An arginine on a helix of the target, excinuclease ABC subunit C from Flavobacteriaceae, meets side chains from two helices of a 91-residue minibinder. It offers both a charged tip for polar partners and a long stem for nonpolar ones.

Target sequence: MPFCYIIYSPQLDSYYTGSCANFDLRLKAHNSKKYVASYTSKSDDWKRFLVIQTETNKHALRLERKIKQMKSRVFIENLKKYPELVDKIKKQTSI

Starting binder sequence: SFRRILKRIIRIIHNVLVRAQDLGEVEAQKAMERGDSEALEKLLEFIGKTNPLADQSMALADKLGVDIDEDDDEEEVERVARELVNEAANQ

Predicted complex (target, then binder):
Amino acid sequence: MPFCYIIYSPQLDSYYTGSCANFDLRLKAHNSKKYVASYTSKSDDWKRFLVIQTETNKHALRLERKIKQMKSRVFIENLKKYPELVDKIKKQTSI
Amino acid sequence: SFRRILKRIIRIIHNVLVRAQDLGEVEAQKAMERGDSEALEKLLEFIGKTNPLADQSMALADKLGVDIDEDDDEEEVERVARELVNEAANQ
């Protein structure tokens, strides 16, 4: 079952949004130190913030895209605070 | 038109990257279950290296108004993604 996820780095005080088929393994990949200096990640302390299961991979991708387009830390924090907001955005991105 | 062709190329590339990450996770789970820590490490590295590329392709798709939901060349996307993951696991 696919997921749209949000993770948080206390070191960076930053959120990151993605989608995946296996959250535990994707989180391990984000925290792997082997390629951090070479390419992308500035941190290895990423933690689960919110994980949203969807019916299809396309729905997870639409949800990821929508959350990234908001470009809003407050929106991300509200998603965890208000479960009805998660329900709303899932409905808006279905199909 | 050139813009429509460019949009299709970006969609296909993004879909390959996303599918390869998902397949990489499947293969990493299998490697973990059989105790193959070398393959697991290579697959986690592959997933991590592709992540910024997937982010960049999504950002570009957004700028160009690309619909990433459309399925262009699904069979070819799947085949290329599987090849990338198999190569990563067997380096």

That arginine is target R26, and it contacts binder Q21 and E25 on helix 1 and I47 on helix 2. Helix 2 also runs past target K34, Y35, Y16 and R65, and the following loop reaches target K58 and R62. All structures and effects on binding here are a prediction model's estimates, presumably reasonable but not measured. Each variant is built on and compared with the current lead, initially the starting binder.

## Variant 1: A28V + I47E + I68L

A28V + I47E + I68L is predicted to weaken binding to the target greatly. In the current lead, binder A28 grazes target L25, I47 rests against target R26 and A29, and I68 lies along target R65. The variant cannot be placed reliably, so its contacts are unknown. Putting a charge into the nonpolar contact at position 47 is a plausible cause, but the substitutions are not separated. None is kept.

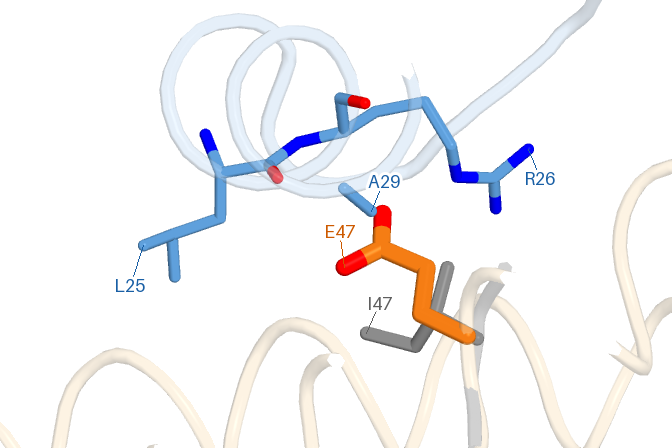
I47E laid onto the earlier design's pose, with the old side chain gray, the new one orange and target L25, R26 and A29 blue. Only one of the repeated predictions is pictured each time, with dashes for its possible hydrogen bonds; the text follows the consensus of the predictions, so the two can differ.

## Variant 2: E25K

Basically, E25K pushes predicted binding sharply downward. Binder E25 forms a salt bridge with target R26 and hydrogen-bonds to the backbone of target A21 and N22. With lysine there, no trustworthy complex emerges. Lysine cannot accept hydrogen bonds and would face a like charge, which probably undoes this anchor. E25 stays.

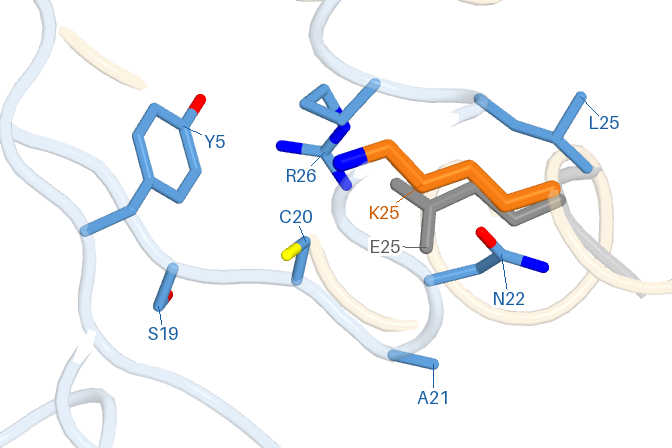
E25K laid onto the earlier design's pose, near target A21, N22 and R26.

## Variant 3: E41P

Carrying E41P, the binder is about level with the current lead in modelled binding. Binder E41, on helix 2, lies against target K34 and pairs with its charge, whereas proline makes no lasting contact. The salt bridge seems to be worth little, as is common when water competes for both partners. The substitution is not adopted.

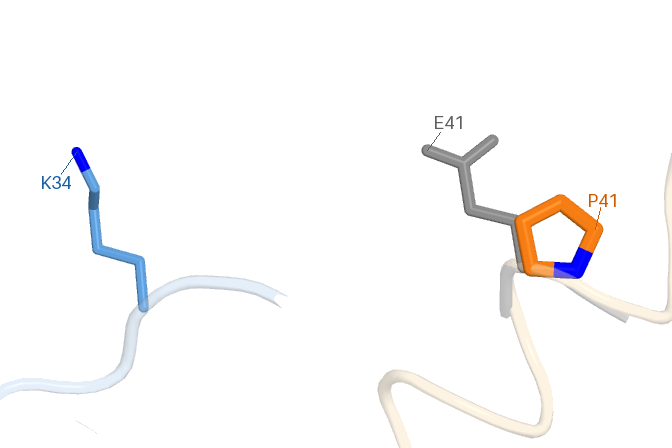
E41P beside target K34.

## Variant 4: P52H

The predicted effect of P52H on binding is favorable. Binder P52, on helix 2, has no consistent partner, but histidine settles against target Y35 and S38. Elsewhere, binder A28 closes on target L25 and N51 gains a hydrogen bond to target R26, while D62 loses its packing against target R65.

The ring probably covers unused surface, and removing a proline may also steady the helix. This variant becomes the current lead.

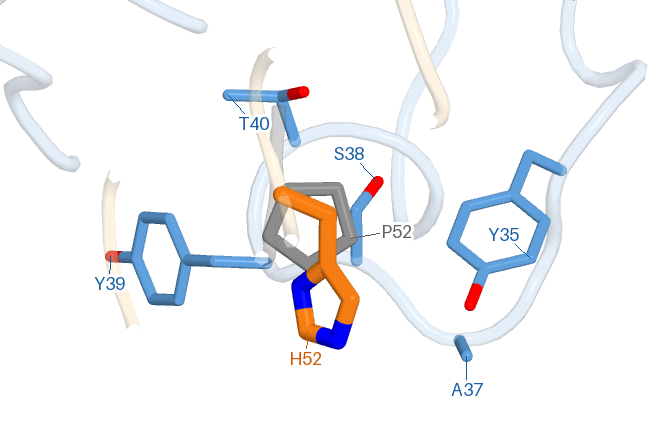
P52H with target Y35, A37, S38 and Y39.

## Variant 5: M32Q + E41D + N51E

M32Q + E41D + N51E weakens computed binding to the target. Binder M32, on helix 1, sits against target L25, which glutamine only brushes, and the shorter D41 hardly reaches target K34. Binder N51 hydrogen-bonds to target Y16 and R26; glutamate instead bonds to target Y5 and H30 and forms a salt bridge with R26.

Binder D22 and A28 also lose their packing on target A21 and L25. A looser helix 1 may outweigh the new polar contacts, though no single substitution can be blamed. The current lead stands.

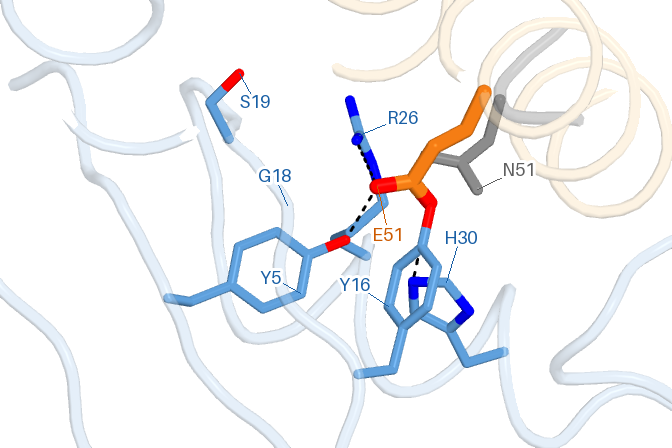
N51E among target Y5, Y16, R26 and H30.

## Variant 6: E25I + D55N + D69N

E25I + D55N + D69N pushes expected binding far downward and is discarded. Each substitution removes a salt-bridging carboxylate: binder E25 pairs with target R26, D55 with target K68, and D69 with target R62. The variant has no dependable docked structure. Losing E25 may be enough, given variant 2, but the share of the other changes is unknown.

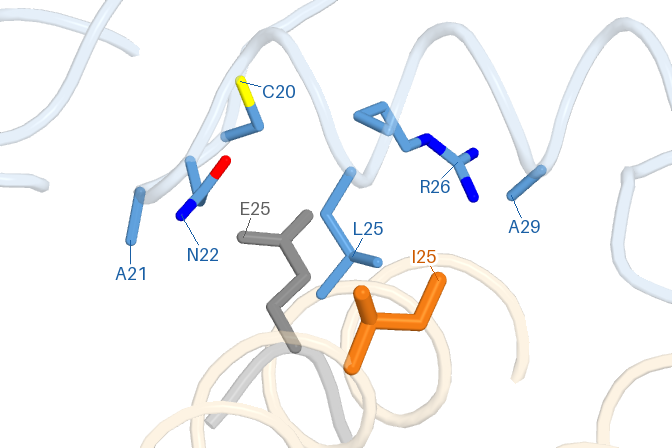
E25I near target A21, N22, L25 and R26.

## Variant 7: D22V + L44H + D69Q

With D22V + L44H + D69Q, the binder is severely impaired in predicted binding. In the current lead, binder D22 touches target A21, L44 nestles against target K28 and A29, and D69 pairs with target R62. The new arrangement is too uncertain to read. A polar ring may fit poorly where leucine sat, although this combination cannot establish that. All three are dropped.

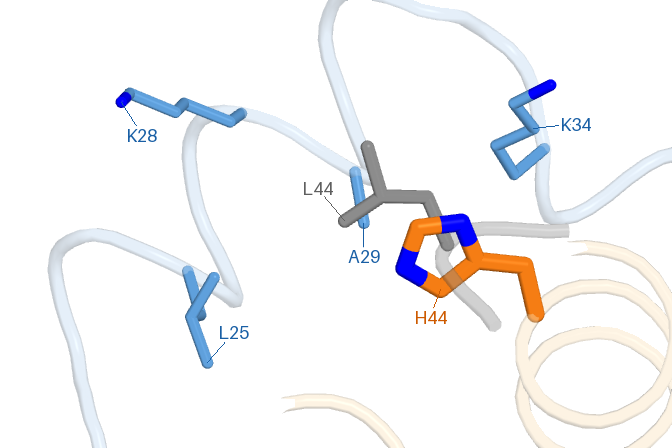
L44H with target L25, K28, A29 and K34.

## Variant 8: E41P + E45W + V66W

The computed effect of E41P + E45W + V66W on binding is roughly neutral. Binder P41 gives up the salt bridge to target K34, while W45 leans on that lysine as E45 did. Binder position 66, in the loop, hydrogen-bonds to target R65 through its backbone, which tryptophan also supplies. Binder H52 picks up target A37, but I68 and D69 lose packing on target R65 and R62. The large rings find no new partners, and the current lead is retained.

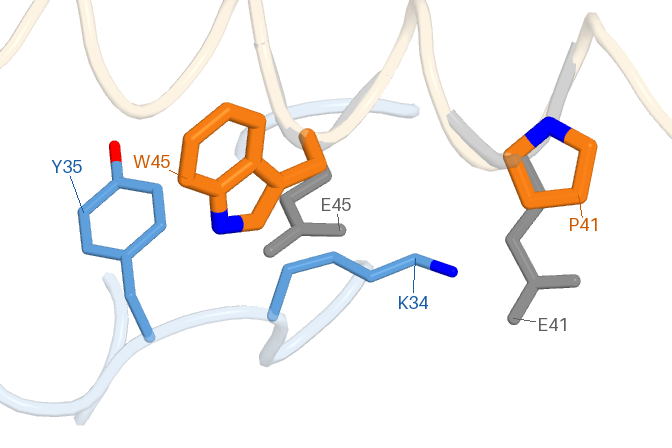
E45W and E41P beside target K34 and Y35.

## Variant 9: E45A + G48A + D69L

E45A + G48A + D69L is predicted to strengthen binding to the target. On helix 2, binder A45 only skims target K34, where glutamate packed, and A48 sets a methyl group against target Y35, which glycine scarcely reached. In the loop, binder L69 trades the salt bridge with target R62 for packing against both L61 and R62. The backbone bond from binder V66 to target R65 is lost.

Better nonpolar contact and alanine's preference for helices could both contribute. The credit belongs to the set, which is carried forward as the current lead.

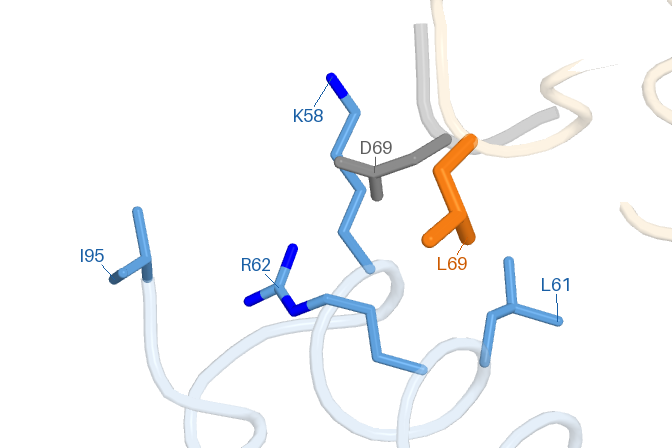
D69L with target K58, L61 and R62.

## Variant 10: N51E

Basically, N51E moves modelled binding nowhere. Binder N51 already hydrogen-bonds to target Y16 and R26. Glutamate bonds to target Y5, Y16 and H30 and adds a salt bridge with R26. The network looks richer, but stripping water from a carboxylate is costly and may cancel the gain. N51 remains.

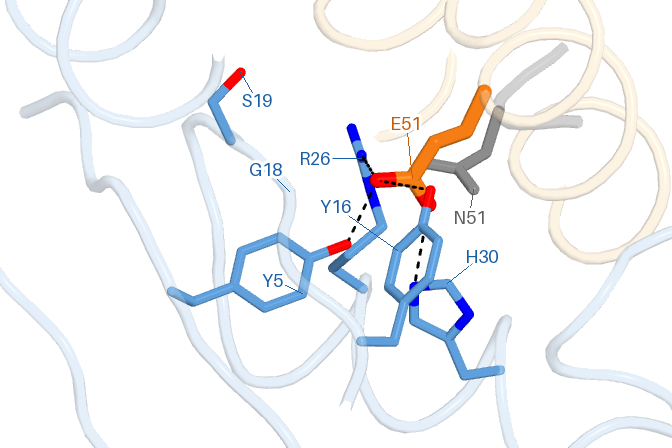
N51E surrounded by target Y5, Y16, R26 and H30.

## Variant 11: K49E

Carrying K49E, the binder is essentially unchanged in expected binding. Binder K49, on helix 2, lies against target Y35. Glutamate holds no stable contact, while binder A45 now rests on target K34. The lysine's contact appears dispensable, but the substitution offers no advantage and is not kept.

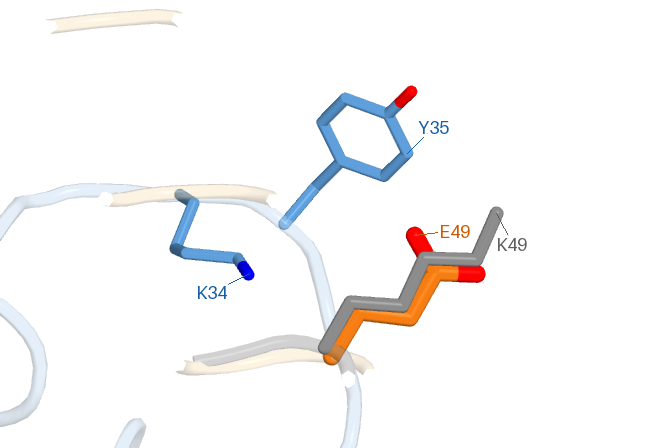
K49E near target K34 and Y35.

## Variant 12: D22N + K49E + N51E

The predicted effect of D22N + K49E + N51E on binding is about neutral. Asparagine at binder position 22 only brushes target A21 and its surroundings, where aspartate packed. Binder E49 keeps the contact with target Y35 this time, and E51 rebuilds its polar network, though close to the like charge of target E64. Combining two neutral substitutions with a conservative one uncovers no benefit, so the current lead holds.

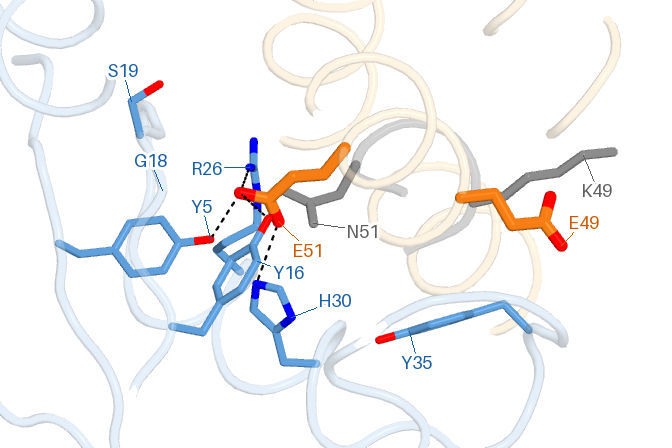
N51E and K49E with target Y5, Y16, R26, H30 and Y35.

## Variant 13: E41K + N51E + H52F

E41K + N51E + H52F weakens modelled binding to the target and is set aside. Binder K41 loses an already faint contact with target K34, and E51 makes its familiar bonds, again near target E64. Binder F52 lies on target A37 and S38, whereas histidine engaged Y35 and S38. Since N51E alone is neutral and position 41 tolerates proline, H52F is the likeliest cause, although it is not isolated.

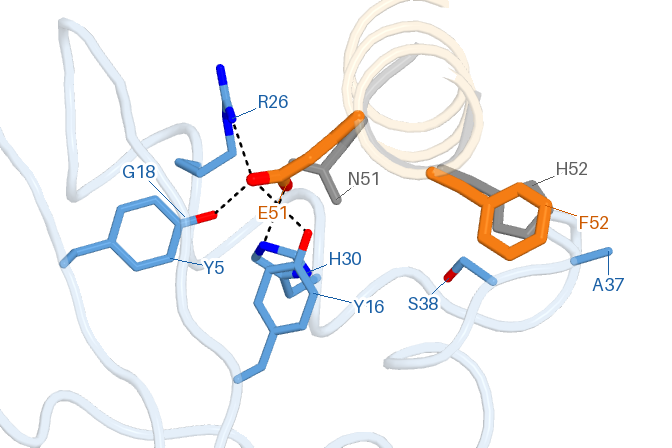
N51E and H52F with target Y16, R26, H30, A37 and S38.

## Variant 14: I47W + A48L + D62S

I47W + A48L + D62S drives computed binding steeply downward. In the current lead, binder I47 fits against target R26 and A29, A48 meets target Y35, and D62 forms a salt bridge with target R65. No convincing placement is found for the variant. Enlarging adjacent interface residues may force helix 2 away, and the missing charge could add to the cost. None is carried forward.

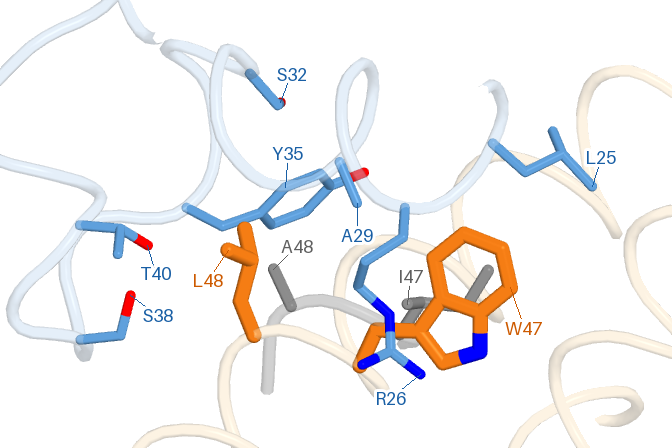
I47W and A48L near target R26, A29 and Y35.

## Variant 15: A28L + Q29Y + D71F

Bearing A28L + Q29Y + D71F, the binder falls far below the current lead in predicted binding. Binder L28 still contacts target L25, and Y29, like the glutamine before it, makes only glancing contact. In the loop, F71 lies against target K58 but cannot keep aspartate's salt bridge.

Binder E25 also loses its packing and backbone hydrogen bond with target N22. Added bulk on helix 1 may disturb that anchor, and the lost charge pair may matter too. The variant is dropped.

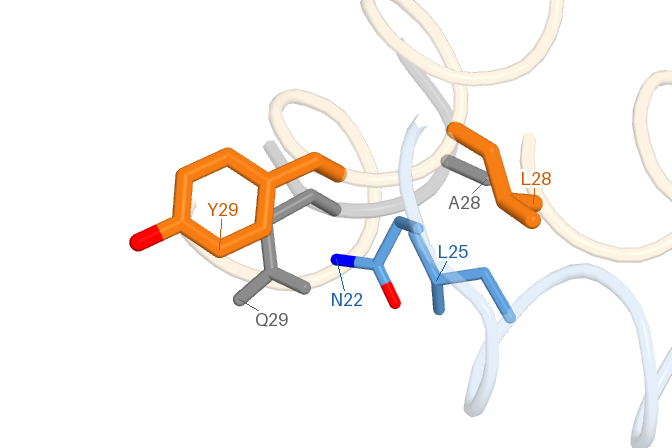
Q29Y and A28L beside target N22 and L25.

## Variant 16: L44Y

The expected effect of L44Y on binding is strongly detrimental. Tyrosine keeps leucine's contacts with target K28 and A29 and adds S32. Binder D22 gains a salt bridge with target R26, while A28 parts from target L25. These contacts do not explain so large a loss, though the bigger ring may strain the fit. L44 stays.

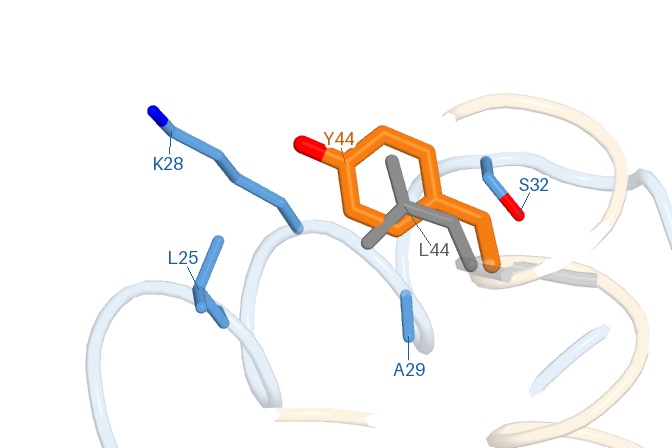
L44Y with target L25, K28, A29 and S32.

## The resulting design

The best design overall is variant 9, which carries E45A + G48A + P52H + D69L. It is predicted to bind far better than the starting binder, and its interface is modelled with confidence.

Final binder sequence: SFRRILKRIIRIIHNVLVRAQDLGEVEAQKAMERGDSEALEKLLAFIAKTNHLADQSMALADKLGVDILEDDDEEEVERVARELVNEAANQ

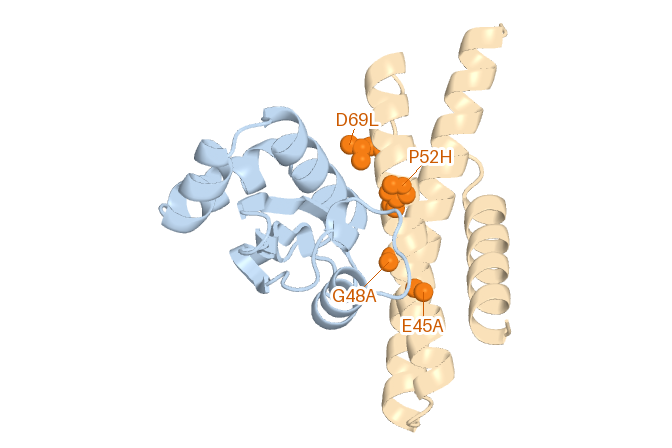
The whole final complex, with the target pale blue, the binder pale orange and the side chains that differ from the start as orange spheres.

## What this target wants

The predictions favor glutamate at binder position 25, where it links target R26 to the backbone of target A21 and N22. Nearby, they favor nonpolar side chains of modest size: binder A28 and M32 against target L25, and binder L44 and I47 around target A29.

At the target loop bearing Y35 and S38, histidine at binder position 52 is the one predicted gain traced to a single substitution. Alanines at binder positions 45 and 48 are favored as a group with leucine at 69, which covers target L61 and R62. Binder D55, D62 and D71 pair with target K68, R65 and K58, respectively, and seem worth keeping, although none is tested alone.

Binder positions 41 and 49 appear tolerant, and extra polar contacts at 51 bring no computed gain. The predictions argue against a positive charge at binder position 25 and tyrosine at 44. Less directly, they discourage polar replacements or added bulk where the binder's helices meet target L25, R26 and A29.